Mutating a minibinder against a Paenibacillus DinB family protein

Target sequence: MLFLRRSRDRWPILERLPEEHMAWKPHEKSMTVGGLATHLINLLNWQIAIFQYPEFDLSTEPQRRDALERRVLEEFDANVDKLEKLITECDEKTLGEEWTLRHGDHIILRQPRAIAFRTFGLSHMIHHRAQLGVYLRLLDIPVPGFYGPSADEETQ

Starting binder: GSDLDNLTDEQVIAKAERFERPFDRRAEELLADPDATREEDLALAVAMDETDPVFFDALFNGRPGEVGERVEEALADLPPDERREMLDVWLED

All structures and binding outcomes described here were computed rather than measured.

1. The first mutant combined Asp49Ser and Asp52Asn in binder helix 2. Asp49 had hydrogen-bonded to target Ser30, Gln131 and Tyr135, and Asp52 to target His127 and Gln131. The pair was predicted to weaken binding. The mutant could not be placed reliably on the target, so its contacts were unknown, but this polar patch probably needed one or both carboxylates.

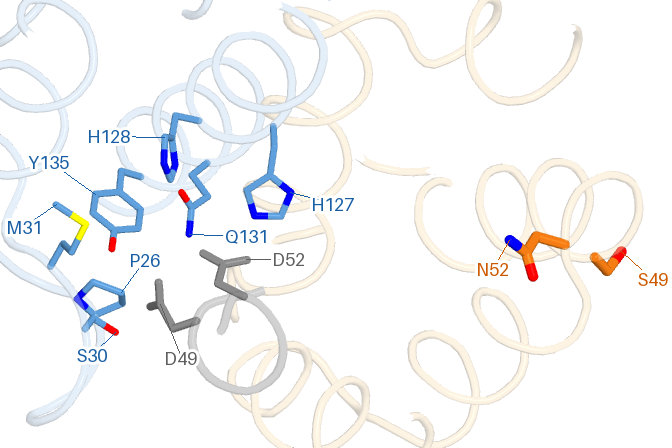
Asp49Ser and Asp52Asn near target Ser30, His127, Gln131 and Tyr135, with old side chains gray, new ones orange and target residues blue. Throughout, dashed lines are the polar contacts of just the one model drawn; some don't hold up in repeat predictions, and the text doesn't count them.

2. Ala14Glu and Ala16Lys replaced helix 1 alanines that had no consistent target contact. Predicted affinity increased, and the mutant became the parent. Glu14 stayed clear of the interface, while Lys16 lay against target Thr119 and His124 and hydrogen-bonded to the Thr119 backbone. Binder Glu20 exchanged its salt bridge with target Arg118 for contacts with His124 and His127. Lysine's reach may have helped, though neither mutation was tested alone.

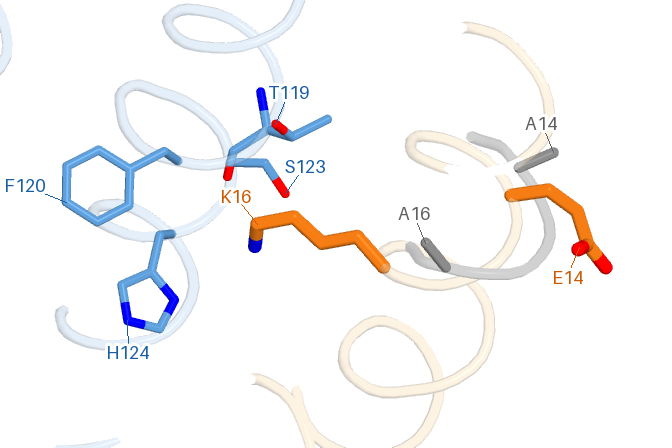
Ala16Lys and Ala14Glu, with target Thr119, Phe120, Ser123 and His124.

3. Pro53Asp altered a helix 2 residue that made no regular contact with the target. It was predicted to boost binding greatly and was carried forward. Asp53 made no regular contact either, and a new touch between binder Asp24 and target Ala130 hardly explained the gain. Proline lacks a backbone amide hydrogen, so removing it may have steadied the helix beside binder Asp52.

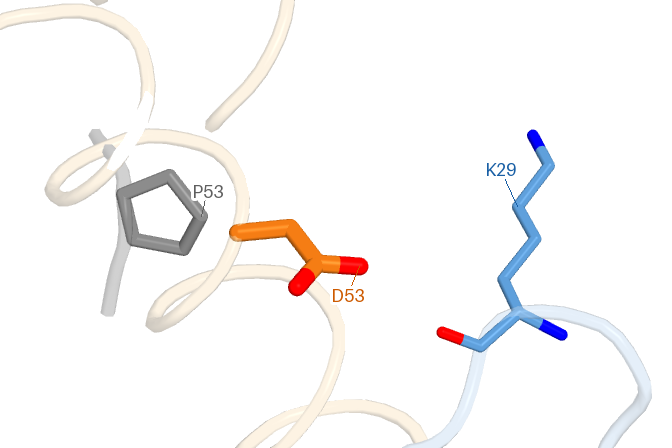
Pro53Asp, with target Lys29.

4. Lys16Ala and Asp24Glu were made together in helix 1. In the parent, Lys16 hydrogen-bonded to target His124, while Asp24 bonded to target His127 and touched Ala130. The mutant scored far below the parent. Ala16 rested on target Thr119 and Glu24 on Ile126, and binder Asp52 also lost its bond to His127. Losing these histidine bonds was the likely cost, though it could not be divided between the mutations.

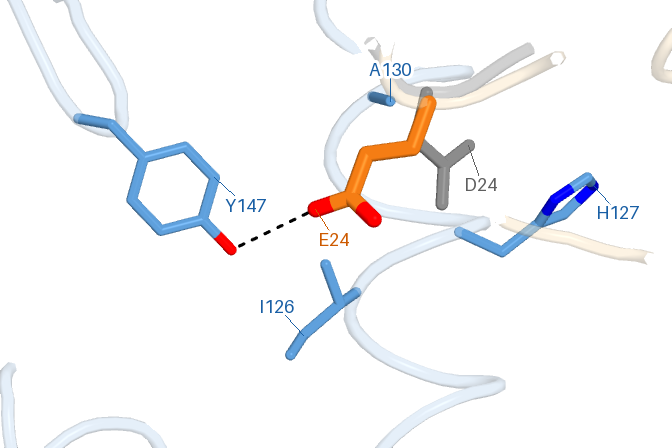
Asp24Glu, with target Ile126, His127, Ala130 and Tyr147.

5. Asp49Tyr put an aromatic ring in place of the carboxylate bonded to target Ser30, Gln131 and Tyr135. Predicted affinity decreased sharply. Tyr49 leaned on target Lys29 and Ser30 and bonded to the Lys29 backbone, but the original hydrogen bonds were gone. The site appeared to suit a compact group able to accept bonds from several directions.

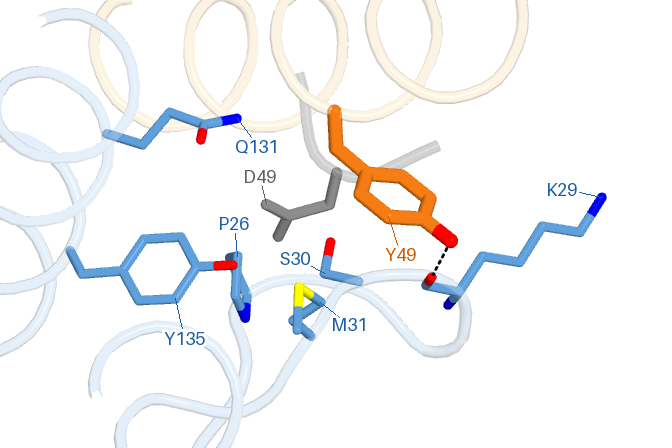
Asp49Tyr, with target Lys29, Ser30, Gln131 and Tyr135.

6. Glu10Trp and Glu28Tyr enlarged helix 1 residues. Glu10 had only grazed target Gln111, and Glu28 had lain against target Phe146 and Tyr147. The combination was predicted to be harmful. Trp10 met target Leu122, and Tyr28 added hydrogen bonds to target Arg129 and the Ile126 and Ala130 backbones. However, the binder shifted, and its Lys16 and Glu20 both let go of target His124. Accommodating the rings apparently cost more than it returned.

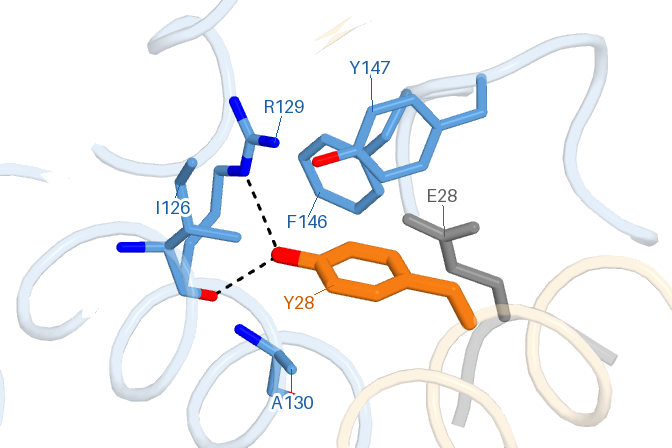
Glu28Tyr, with target Ile126, Arg129, Ala130, Phe146 and Tyr147.

7. Leu42Ile changed the shape of a helix 2 side chain that touched target Pro26 and Leu138. This mutant scored below the parent. Ile42 kept Leu138 but lost Pro26, perhaps because a side chain branching close to the backbone could not span both.

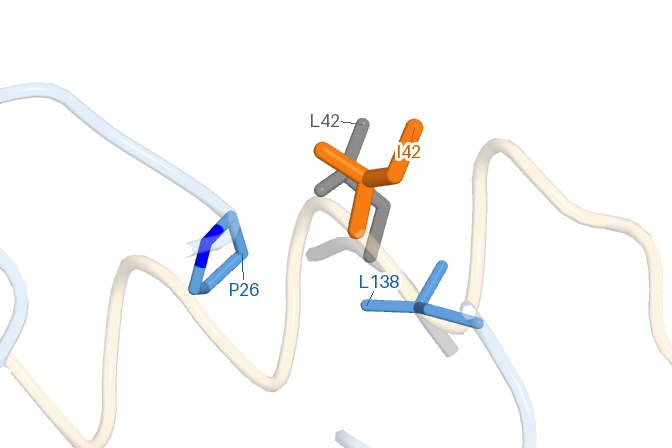
Leu42Ile, with target Pro26 and Leu138.

8. Ala27Met lengthened a helix 1 residue that brushed target Ala130 and Val134. It was predicted to diminish binding severely. Met27 pressed against target Ala130, Gly133 and Val134, while binder Leu31 lost its Gly133 contact and its backbone bond to target Arg137. The larger side chain probably wedged apart closely fitting helices.

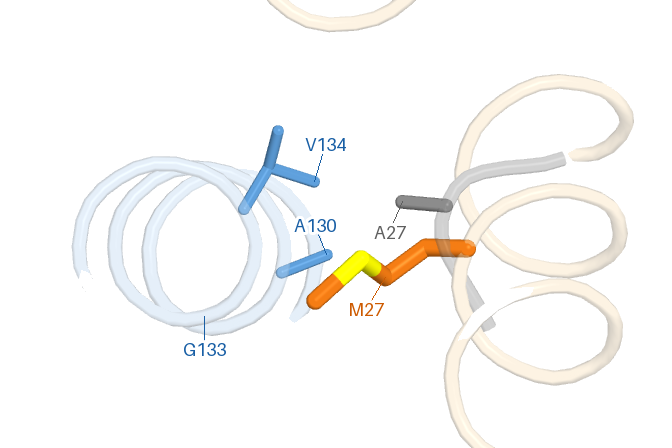
Ala27Met, with target Ala130, Gly133 and Val134.

9. Asp9Arg, Asp53Arg and Ala76Glu fell in helices 1, 2 and 3, respectively. Asp9 had skimmed target His106 and Ile107, and the other positions had no lasting target contact. The set was predicted to strengthen binding and formed the new parent. Arg9 lay along target strand residues Ile107 and Ile108, Arg53 touched target Lys29 despite their like charges, and Glu76 remained out of contact. The arginines' long aliphatic stems may have supplied useful packing, but no mutation could be credited individually.

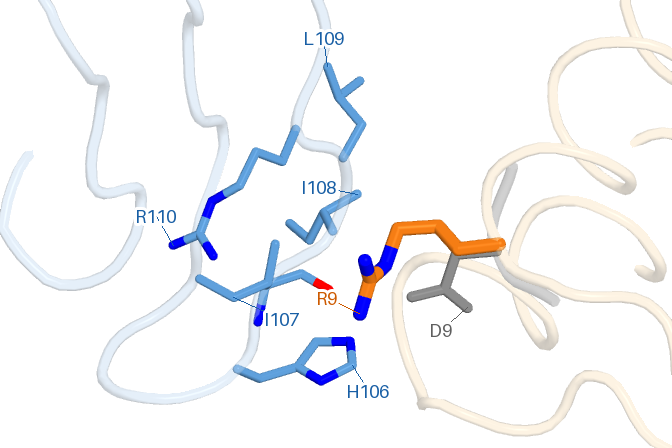
Asp9Arg, with target His106, Ile107, Ile108 and Leu109.

10. Leu42Arg introduced a charge where leucine contacted target Pro26 and Leu138. The mutation was predicted to be harmless, scoring about level with the parent, and was not kept. Arg42 still touched Leu138 and hydrogen-bonded to the Pro26 backbone, while binder Arg38 gained a salt bridge with target Asp140. These polar contacts may have offset the lost packing against Pro26.

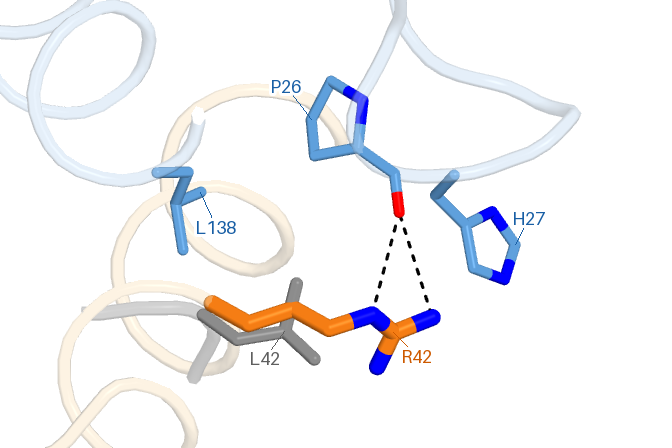
Leu42Arg, with target Pro26, His27 and Leu138.

11. Glu10Asp and Gly62Ala were combined with Leu42Arg. In the parent, Glu10 had no persistent contact, Leu42 touched target Pro26 and Leu138, and Gly62, in a loop, grazed target His106. Predicted affinity decreased. Asp10 brushed target Gln111, Arg42 held only Leu138, Ala62 lost touch with the target, and binder Arg9 left target Ile107. Since Leu42Arg alone had been neutral, suspicion fell on the other mutations.

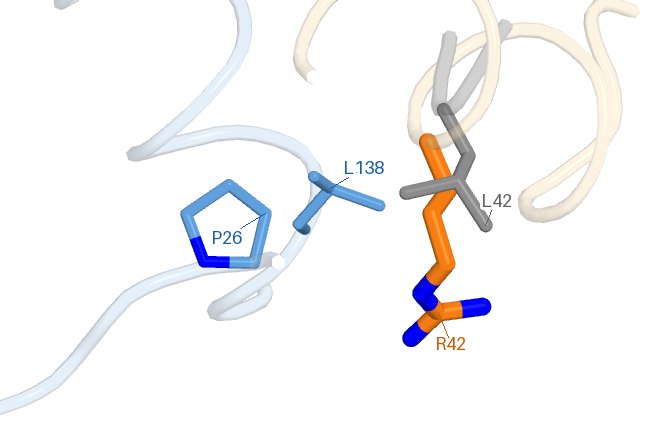
Leu42Arg, with target Pro26 and Leu138.

12. Asp24Ala was made with Leu42Arg and, in helix 4, Val89Ala. Asp24 had bonded to target His127 and touched Ala130, Leu42 had contacted target Pro26 and Leu138, and Val89 had no stable target contact. Together they were predicted to weaken binding. Ala24 only skimmed Ala130, Arg42 bonded to the Pro26 backbone and retained Leu138, and Ala89 stayed off the interface. The missing His127 bond was a plausible cause, as in mutant 4, although Val89Ala might have affected the binder's fold.

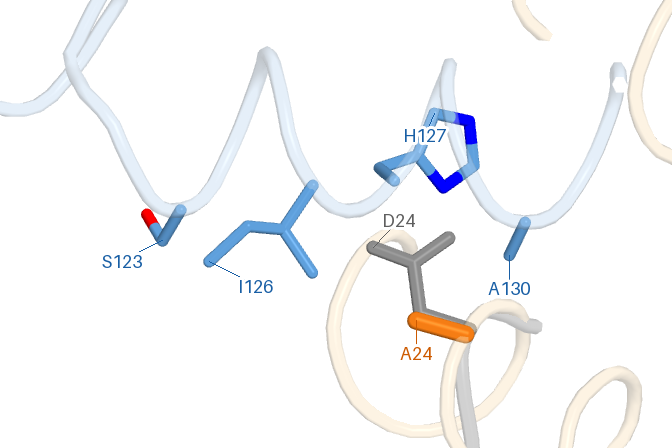
Asp24Ala, with target Ser123, Ile126, His127 and Ala130.

13. Glu10Asp and Gly62Ala were tried as a pair, replacing the glutamate with no persistent contact and the glycine bordering target His106. The mutant scored well below the parent, a large drop. Asp10 hydrogen-bonded to target Gln111 and Ala62 still grazed His106, but binder Arg9 again lost target Ile107. These small changes explained the size of the drop poorly. Aspartate favors helices less than glutamate, and the loop may have needed glycine's flexibility.

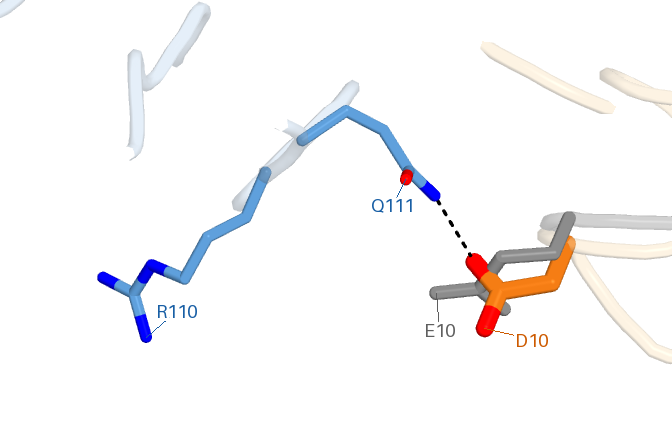
Glu10Asp, with target Arg110 and Gln111.

14. Glu17Ser shortened a helix 1 residue that formed a salt bridge with target Arg118 and touched Thr119. Predicted affinity was essentially unchanged, and the parent was retained. Ser17 made no consistent contact, suggesting that the salt bridge had contributed little, as is common when water competes for the charges.

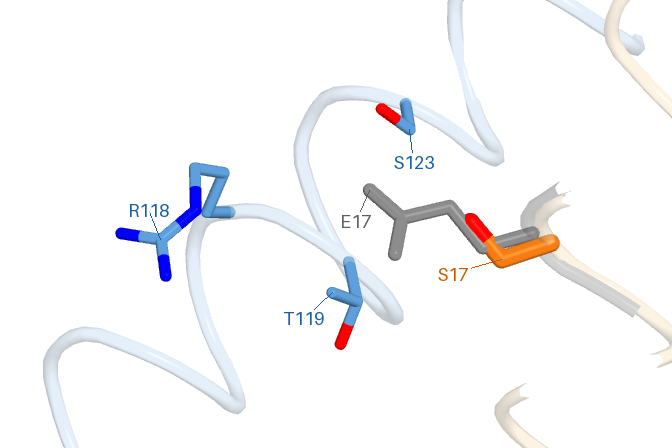
Glu17Ser, with target Arg118, Thr119 and Ser123.

15. Leu42Arg was paired with Asp49Ser. Leu42 had touched target Pro26 and Leu138, and Asp49 had bonded to target Ser30, Gln131 and Tyr135. The pair was predicted to diminish binding. Arg42 contacted only Leu138, while Ser49 kept the Tyr135 bond but lost those to Ser30 and Gln131. With Leu42Arg neutral by itself, the likelier cause was that serine's lone hydroxyl could not replace the carboxylate.

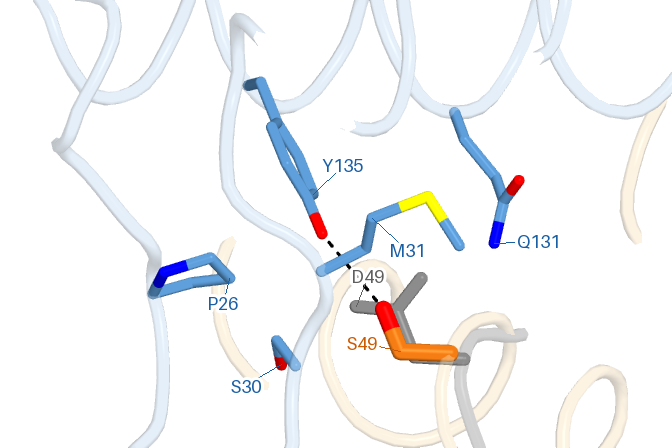
Asp49Ser, with target Ser30, Gln131 and Tyr135.

The best design was mutant 9, which scored far above the starting binder and had a confidently predicted interface. Relative to the start, it carried Asp9Arg, Ala14Glu, Ala16Lys, Pro53Arg (by way of aspartate) and Ala76Glu.

Final binder: GSDLDNLTREQVIEKKERFERPFDRRAEELLADPDATREEDLALAVAMDETDRVFFDALFNGRPGEVGERVEEALEDLPPDERREMLDVWLED

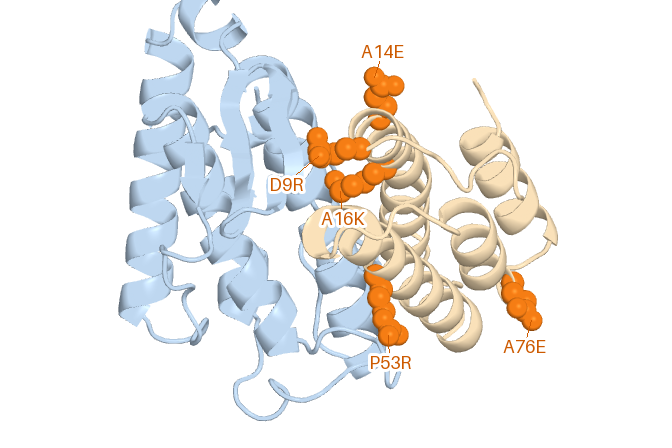
The whole final complex, with the target pale blue, the binder pale orange and side chains that differ from the start as orange spheres.

The predictions favored a binder that met the target's polar patch with well-placed hydrogen bonds. Binder Asp49, facing target Ser30, Gln131 and Tyr135, was the clearest case. Mutants with several changes also pointed to Asp24 and Asp52 against target His127, and Lys16 against target His124. Binder Glu20 joined this network, whereas the Glu17 salt bridge appeared dispensable.

Around that patch, the predictions favored a small residue at binder position 27, leucine or arginine at 42, and a replacement for proline at 53. Arg9 against the target strand belonged to a helpful set. Binder Leu31, against target Gly133, Arg137, Val143 and Phe146, and binder Phe60, against target Trp46, Leu58, Ile108 and Phe120, provided hydrophobic packing, though neither was mutated. The predictions disfavored bulk at position 27, isoleucine at 42, serine or tyrosine at 49, and the pairings of Trp10 with Tyr28 and Asp10 with Ala62. New contacts were of little predicted value when they displaced the existing hydrogen bonds.